Client: What surface does the binder cover on this target, a bacterial GAF domain-containing protein? The binder is an 80-residue minibinder.

Target sequence: MELNAIAAHHAAITQKLNQIATDSGLHSLLVMQSMPNEMVVFAANTQEIYSPGDAGPKSNQAGCHELYCERVIDTNQPLLVGDARTDAEWQGNEDLVKFDLGTYYGVPIHCQGQAVGTVCALNRSPVDFHQGRPSVVEQIDALRAEIEALLHQESAR

Starting binder sequence: LRRRYPGVEVLNERFWKFKGLYYFSQRFRNRETGKRYMVLIELRPGISEEEARREAERIMEAVRRDPTAKFEGVKIVELQ

This is the structural model for those sequences.
Amino acid sequence: MELNAIAAHHAAITQKLNQIATDSGLHSLLVMQSMPNEMVVFAANTQEIYSPGDAGPKSNQAGCHELYCERVIDTNQPLLVGDARTDAEWQGNEDLVKFDLGTYYGVPIHCQGQAVGTVCALNRSPVDFHQGRPSVVEQIDALRAEIEALLHQESAR
Amino acid sequence: LRRRYPGVEVLNERFWKFKGLYYFSQRFRNRETGKRYMVLIELRPGISEEEARREAERIMEAVRRDPTAKFEGVKIVELQ
């Protein structure tokens, strides 16, 4: 089931992304959809780089991760990159090179046992994603759980 | 397109469109020095896909010869 199945909830999801961004001061809060050959922005907070429908191609090459969210989909695990500039795996990543977005936290969204998307945050400067009450990690995990619940509701219809 | 560049090993390359602009990226290793690079090219607006691909190839030929070169819309990162 694709994230388009919950398109009726797009405005509410966007409002939550804006709230997290405002409260944390982070540049980007995104929900990404995984497609066979690309990652597509499903929802984004208000900022100047990413808009719904924007897409980036997947690399599909082991050991070469052009997109942070591609790694989250491929591993089906959370990813935290504290500072891509000092991380040998992430120094050449497109979000860093193109937009100077060197700091990332993202989690997979599951539907029927498959990773169908991500909820993630990006920032230019390093941040402690675990700081605060609730932390950014906690808020992103909670939003992921809400989206998963919506997807399960749509699959039961 | 894999061209014959015996002094470099091309590791990855991509071409795509984002917000109305064409982009090209390539990762390569210089076989003589062992150094690895990521190159990102943002092509100027108002050109066709074919023109964008030709321009990207021309820029990459120059960058492979001299990765310290500076071009408008081009970012070069030495990896590791």

Consultant: It lays its strands across a patch of target loops, strand and helix. The patch includes acidic Asp54, Glu66 and Glu94, nonpolar Pro57, Val97 and Phe99, and basic Lys98. The structures and binding changes here are all computed from modelled interfaces, not measured. Each candidate carries one binder mutation and is compared with the incumbent, the best design so far.

Client: How does Ser25 to Tyr look for binding?

Consultant: Poor; predicted binding deteriorates. Ser25, on the second strand, has no steady target contact. Tyrosine hydrogen-bonds to the target's Glu66 and Gly92 backbone, but the binder's Arg27 loses its hold on Gly92. The ring may crowd out its neighbor, so serine stays.

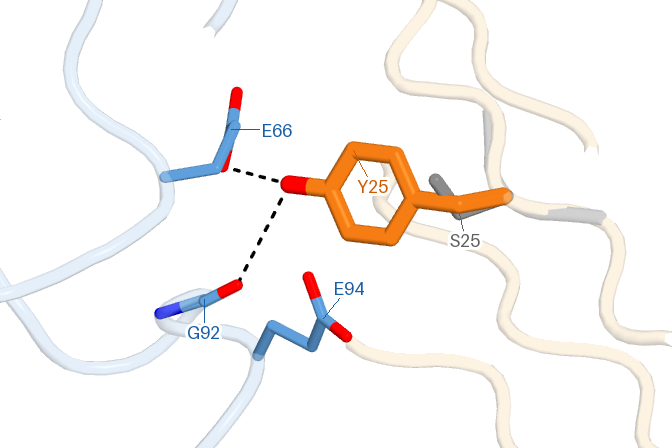
Ser25 to Tyr near Glu66, Gly92 and Glu94, with the old side chain gray, the new one orange and target residues blue. Each close-up shows one of several predicted models, with close polar atoms joined by dashes; the text follows the consensus of the predictions, so the two can differ.

Client: After Lys75 to Glu, does binding go down?

Consultant: No, it stays level in the model. This fourth-strand residue loses its hydrogen bonds to the backbone of the target's Val97 and Lys98 but still rests against Val97. Those bonds seem dispensable, though small contact changes elsewhere may compensate. The incumbent stands.

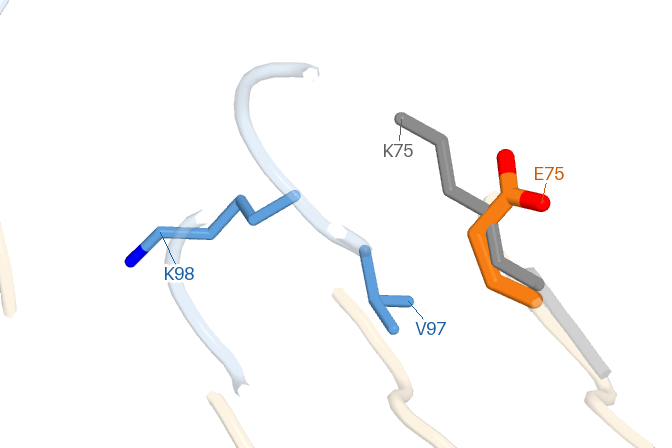
Lys75 to Glu beside the target's Val97 and Lys98.

Client: Does Lys19 to Glu cost us anything?

Consultant: Yes, a great deal of predicted binding. From a binder loop, Lys19 forms a salt bridge with the target's Asp54 and a hydrogen bond with Ser51. Glutamate keeps no steady contact and the binder shifts, plausibly because two negative charges now face each other. Lysine stays.

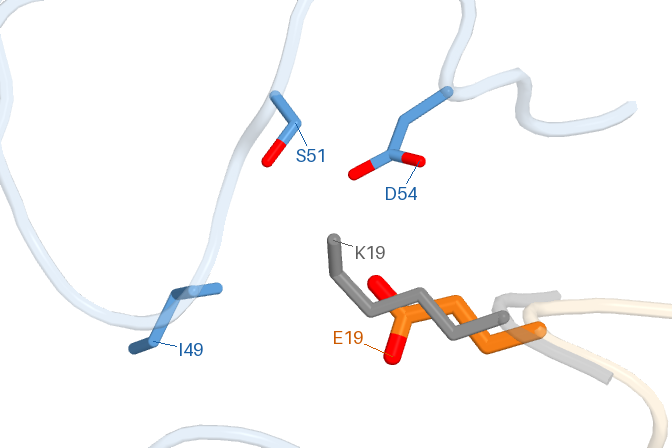
Lys19 to Glu near the target's Ile49, Ser51 and Asp54.

Client: What happens when the binder carries Leu40 to Lys?

Consultant: Binding is expected to fall sharply. Leu40, on the third strand, sits against the target's helical Val97 and Lys98. With lysine, the model finds no convincing bound arrangement. A positive charge probably suits neither the greasy valine nor the target's own lysine, and we keep leucine.

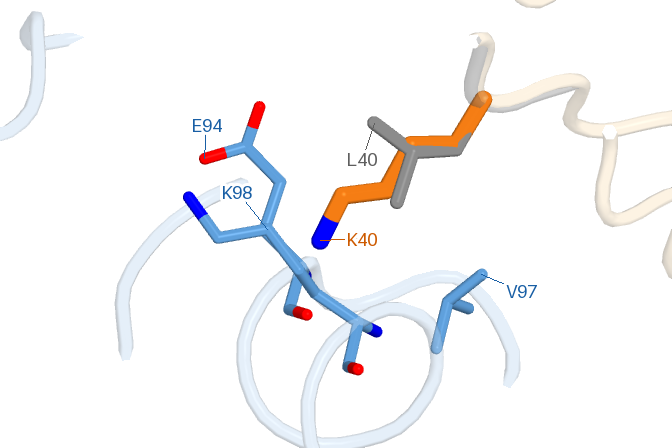
Leu40 to Lys, laid onto the earlier design's pose, with the target's Glu94, Val97 and Lys98.

Client: Say whether Glu78 to Arg hurts or helps.

Consultant: Neither, by prediction. Both side chains only graze the target's Gln91 from the fourth strand, so reversing the charge probably has little to act on. The incumbent is unchanged.

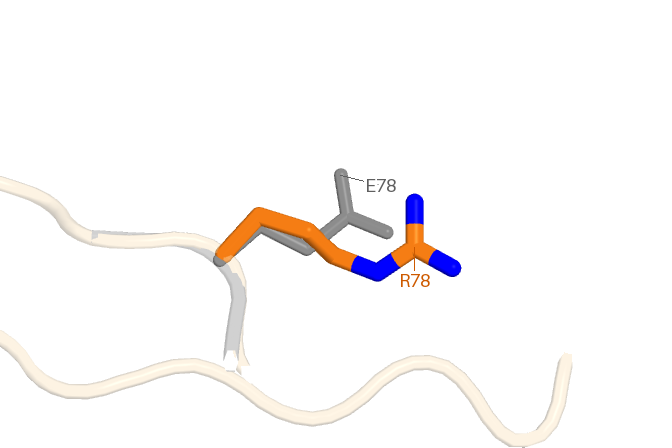
Glu78 to Arg, with no target residue close enough to be drawn.

Client: How does Arg14 to Gln look?

Consultant: Promising: predicted binding improves. On the first strand, Arg14 forms salt bridges with the target's Glu66 and Glu94. Glutamine gives those up, still lies against Pro57 and Glu66, keeps the hydrogen bond to the Pro57 backbone and adds one to the Lys58 backbone. A shorter, neutral side chain may fit this stretch better. This candidate becomes the incumbent.

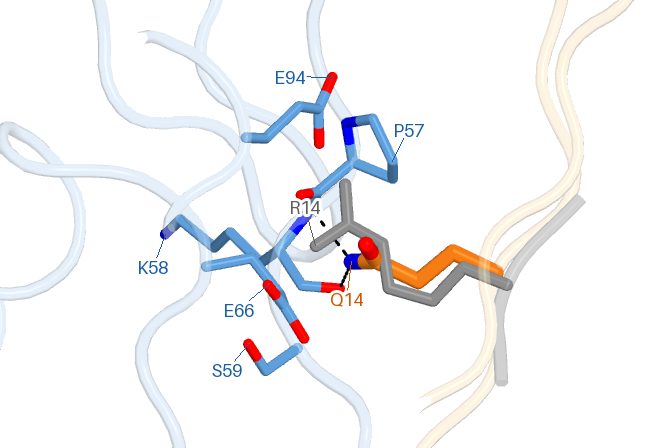
Arg14 to Gln among the target's Pro57, Lys58, Glu66 and Glu94.

Client: And after Met38 to Lys, does binding drop?

Consultant: No, the prediction goes up instead. Met38, on the third strand, touches the target's Gly92 and Val97. Lysine leaves Val97, forms salt bridges with Glu66 and Glu94, and hydrogen-bonds to the Gly92 backbone. It plausibly supplies the countercharge those glutamates lost with the binder's Arg14. The new incumbent carries Gln14 and Lys38.

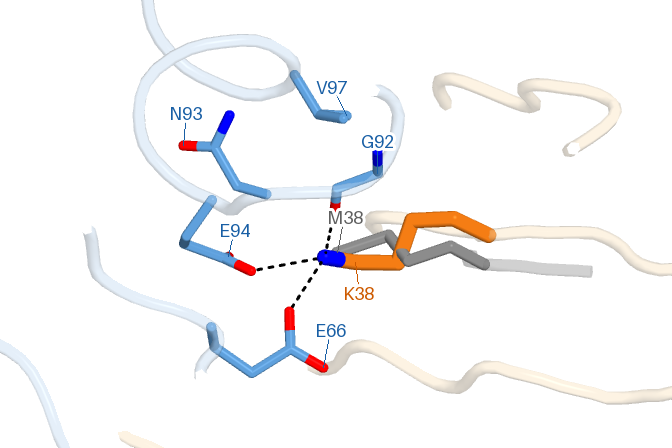
Met38 to Lys among the target's Glu66, Gly92, Glu94 and Val97.

Client: Is there a cost to Lys19 to Asn?

Consultant: Yes, the model loses binding. Asparagine only brushes the target's Ile49 and Asp54, without the salt bridge or the Ser51 hydrogen bond. The loss is milder than with glutamate, which suggests that removing the positive charge hurts and reversing it hurts more. Lys19 stays.

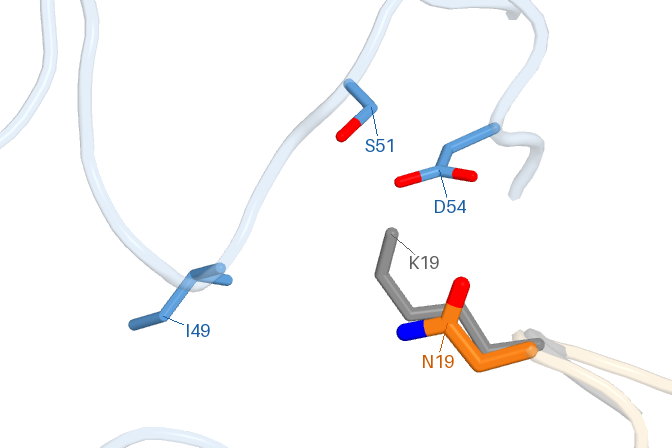
Lys19 to Asn near the target's Ile49, Ser51 and Asp54.

Client: What happens with Leu40 to Tyr?

Consultant: Predicted binding deteriorates badly. Tyrosine trades the target's Val97 for Glu94. It still touches Lys98, but the binder's Phe18 and Tyr23 both lose contact with that lysine. Together with the Lys40 result, this suggests a spot for a compact nonpolar side chain, so leucine remains.

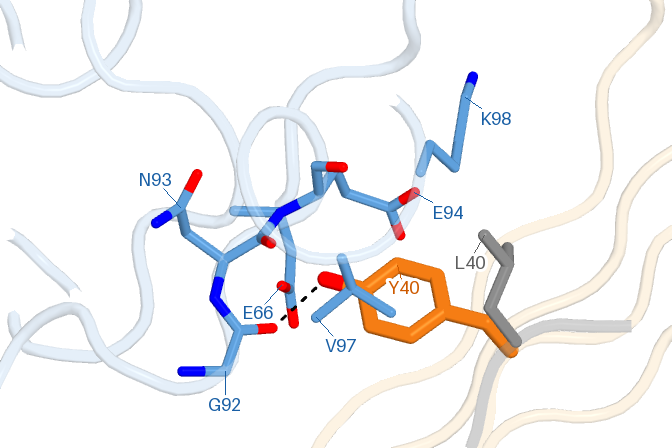
Leu40 to Tyr beside the target's Glu94, Val97 and Lys98.

Client: Does Phe18 to Tyr hurt or help?

Consultant: Neither, in the model. The first-strand ring lies against the target's Asp54, Lys98 and Phe99 either way. The hydroxyl adds hydrogen bonds to Asp54 and the Ile49 backbone, but these may only repay the cost of taking it out of water. We keep phenylalanine.

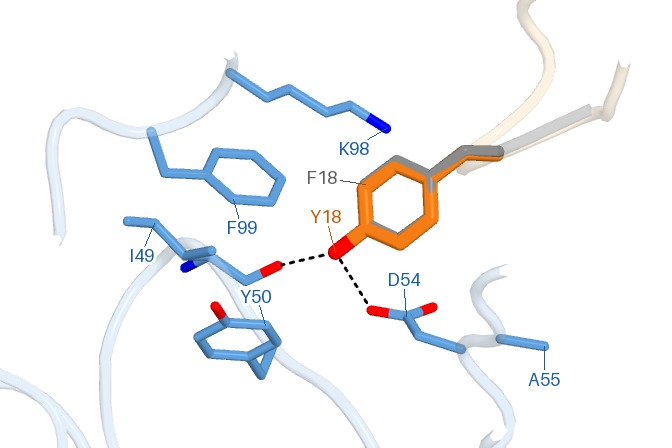
Phe18 to Tyr among the target's Ile49, Asp54, Lys98 and Phe99.

Client: How does Lys38 to Leu look?

Consultant: Very poor; predicted binding falls steeply, and no reliable complex emerges. Leucine cannot replace lysine's salt bridges to the target's Glu66 and Glu94 or its hydrogen bond to Gly92. Methionine also lacks these, yet is tolerated earlier, so leucine's branched shape may matter too. Lysine stays.

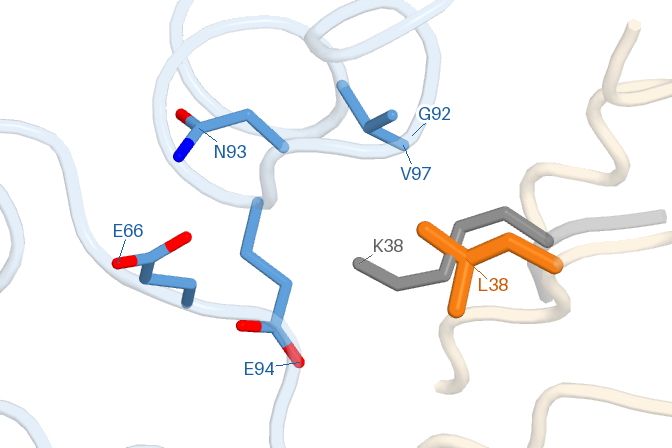
Lys38 to Leu near the target's Glu66, Gly92 and Glu94.

Client: Does binding go down after Phe18 to Met?

Consultant: No, it is predicted to stay level. Methionine loses touch with the target's Lys98 but still nestles against Asp54 and Phe99. Nonpolar bulk seems to be enough here, with or without a ring. The incumbent keeps Phe18.

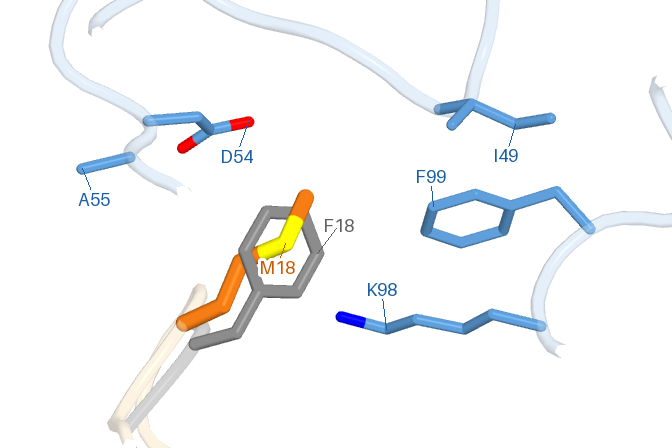
Phe18 to Met beside the target's Asp54, Lys98 and Phe99.

Client: Does Tyr23 to Arg cost us anything?

Consultant: Yes, the computed loss is large. Tyr23, on the second strand, leans on the target's Lys98. Arginine does too, but brings like charges together, and the binder's Phe18 loses its Lys98 contact. Repulsion probably outweighs the gains elsewhere, including a salt bridge from the binder's Glu42 to Lys98. Tyrosine stays.

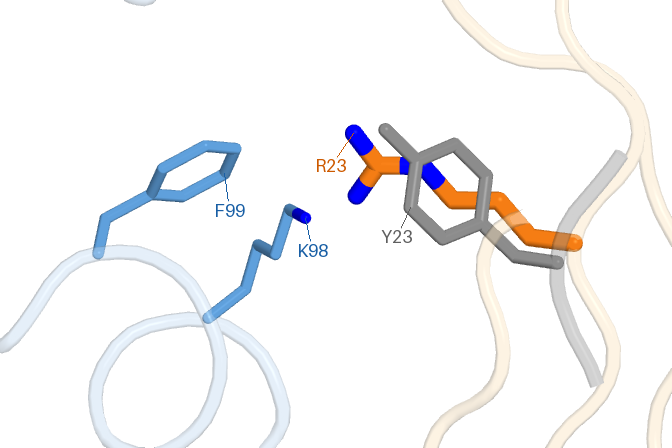
Tyr23 to Arg beside the target's Lys98 and Phe99.

Client: What happens when the binder carries Lys38 to Arg?

Consultant: Binding is expected to deteriorate severely. Arginine keeps the salt bridges to the target's Glu66 and Glu94 and the hydrogen bond to Gly92, so the contacts don't explain the result. Its broader tip may fit less well, but that is a guess. We keep lysine.

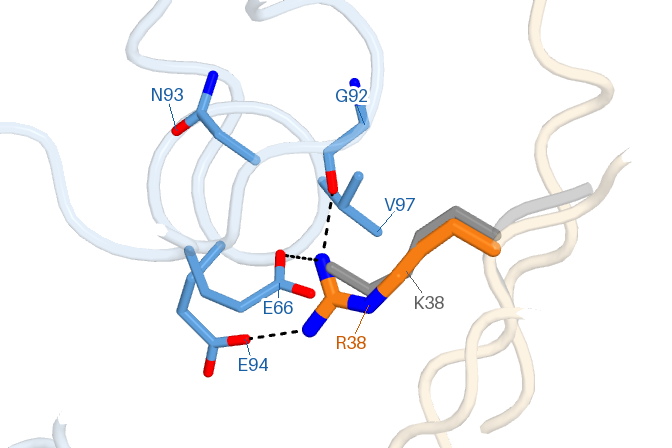
Lys38 to Arg near the target's Glu66, Gly92 and Glu94.

Client: Say whether Phe18 to Glu hurts or helps.

Consultant: It hurts predicted binding greatly, leaving the binder with no trustworthy placement. Glutamate would put a negative charge beside the target's Asp54 and nonpolar Phe99. The tolerance for tyrosine and methionine apparently depends on their being uncharged and largely nonpolar. Phe18 remains.

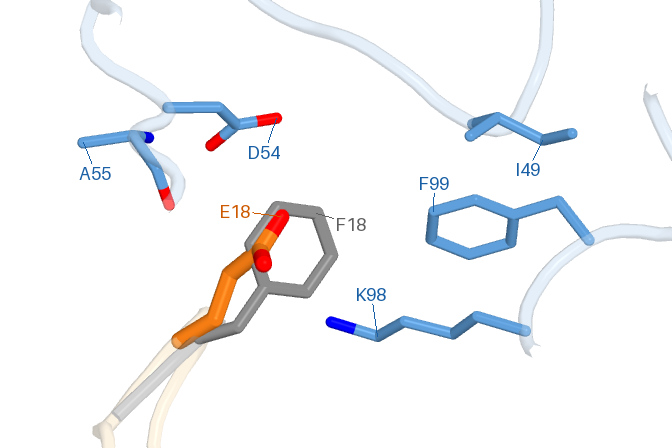
Phe18 to Glu, laid onto the earlier design's pose, with the target's Asp54, Lys98 and Phe99.

Client: How does Lys38 to Asn look?

Consultant: Very poor; modelled binding deteriorates steeply, and the binder's position becomes uncertain. Short, neutral asparagine cannot form lysine's salt bridges to the target's Glu66 and Glu94. Given the arginine result, this site seems to need lysine's shape as well as its charge. The incumbent stands.

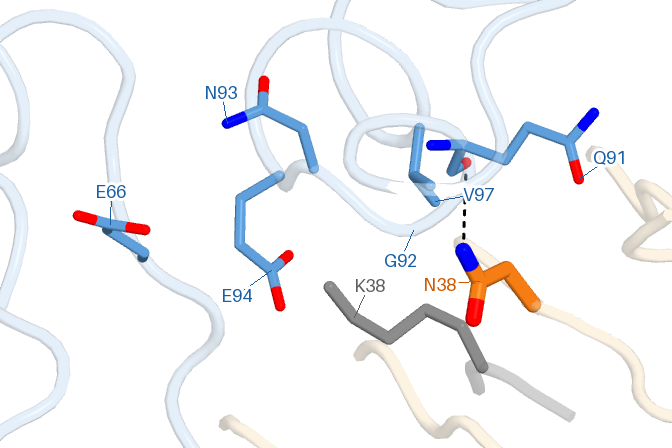
Lys38 to Asn near the target's Glu66, Gly92 and Glu94.

Client: After Arg27 to Phe, does binding go down?

Consultant: Yes, predicted binding goes far down. From the second strand, Arg27 touches the target's Cys64, forms a salt bridge with Glu66 and hydrogen-bonds to the Gly92 backbone. Phenylalanine can make neither polar interaction and finds no lasting contact, so arginine stays.

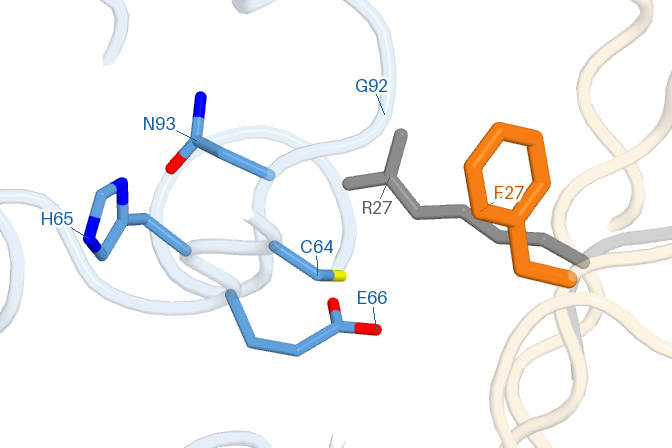
Arg27 to Phe near the target's Cys64, Glu66 and Gly92.

Client: Does Arg27 to Asn cost us anything?

Consultant: Yes, the model loses binding, though less than with phenylalanine. Asparagine hardly reaches the target's Glu66, and the binder's Gln80 stops resting against Gln91. A small polar group may be less disruptive than a ring, but it lacks arginine's length and charge. We keep Arg27.

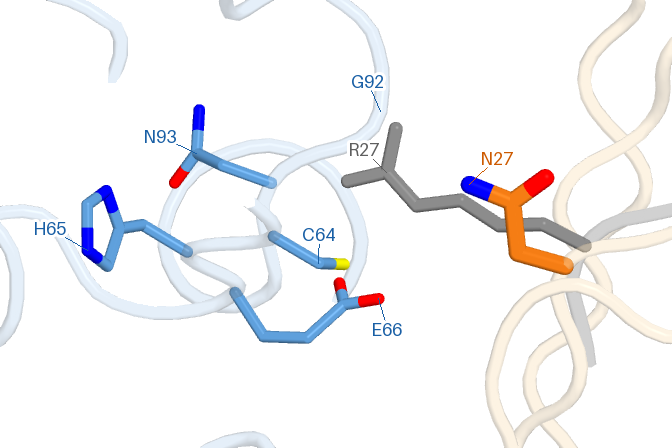
Arg27 to Asn near the target's Cys64, Glu66 and Gly92.

Client: What happens with Trp16 to Tyr?

Consultant: Binding is predicted to improve. Trp16, on the first strand, lies against the target's Pro57 and Glu94. Tyrosine keeps that packing and adds hydrogen bonds to Glu94 and Lys98, while the binder's Ser25 also bonds to Glu94. The hydroxyl seems well placed between these opposite charges. This candidate becomes the incumbent.

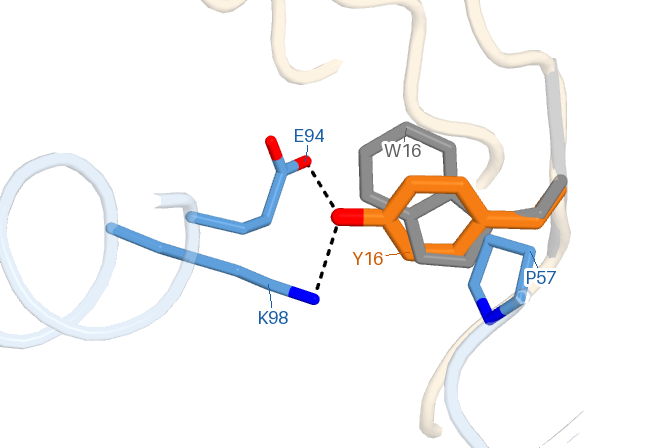
Trp16 to Tyr among the target's Pro57, Glu94 and Lys98.

Client: Which design comes out best overall?

Consultant: The one combining Arg14 to Gln, Met38 to Lys and Trp16 to Tyr. Its predicted binding is far better than the starting design's, and its interface is modelled with confidence.

Final binder sequence: LRRRYPGVEVLNEQFYKFKGLYYFSQRFRNRETGKRYKVLIELRPGISEEEARREAERIMEAVRRDPTAKFEGVKIVELQ

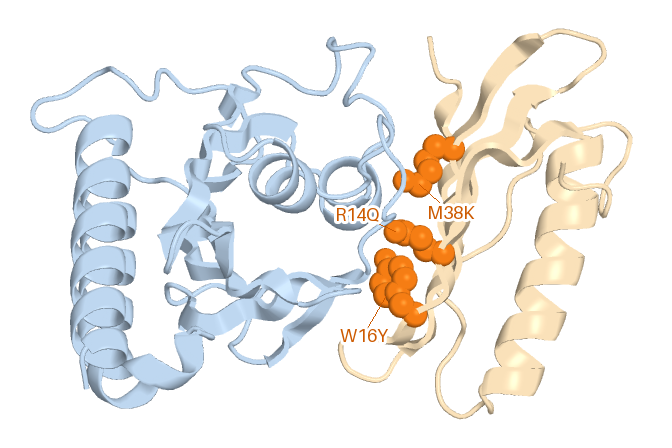
The final complex, with the target pale blue, the binder pale orange and the side chains that differ from the start as orange spheres.

Client: So what does this target want from a binder?

Consultant: The predictions favor positive side chains placed precisely at its acidic spots: binder Lys19 at the target's Asp54, Arg27 at Glu66, and Lys38 between Glu66 and Glu94. Charge alone is not enough, since lysine beats arginine at binder position 38 and neutral glutamine beats it at 14, where it bonds to the target's backbone.

Around the target's Val97, Lys98 and Phe99, they favor uncharged packing from the binder: compact Leu40, Tyr23, and phenylalanine, tyrosine or methionine at 18. Binder Tyr16 joins packing on the target's Pro57 with hydrogen bonds to Glu94 and Lys98, while binder positions 75 and 78 tolerate charge reversal.

They disfavor acids facing the target's Asp54, positive charges at binder positions 23 and 40 beside its Lys98, bulky rings at 25, 27 or 40, and short neutral replacements for the binder's Lys19, Arg27 and Lys38.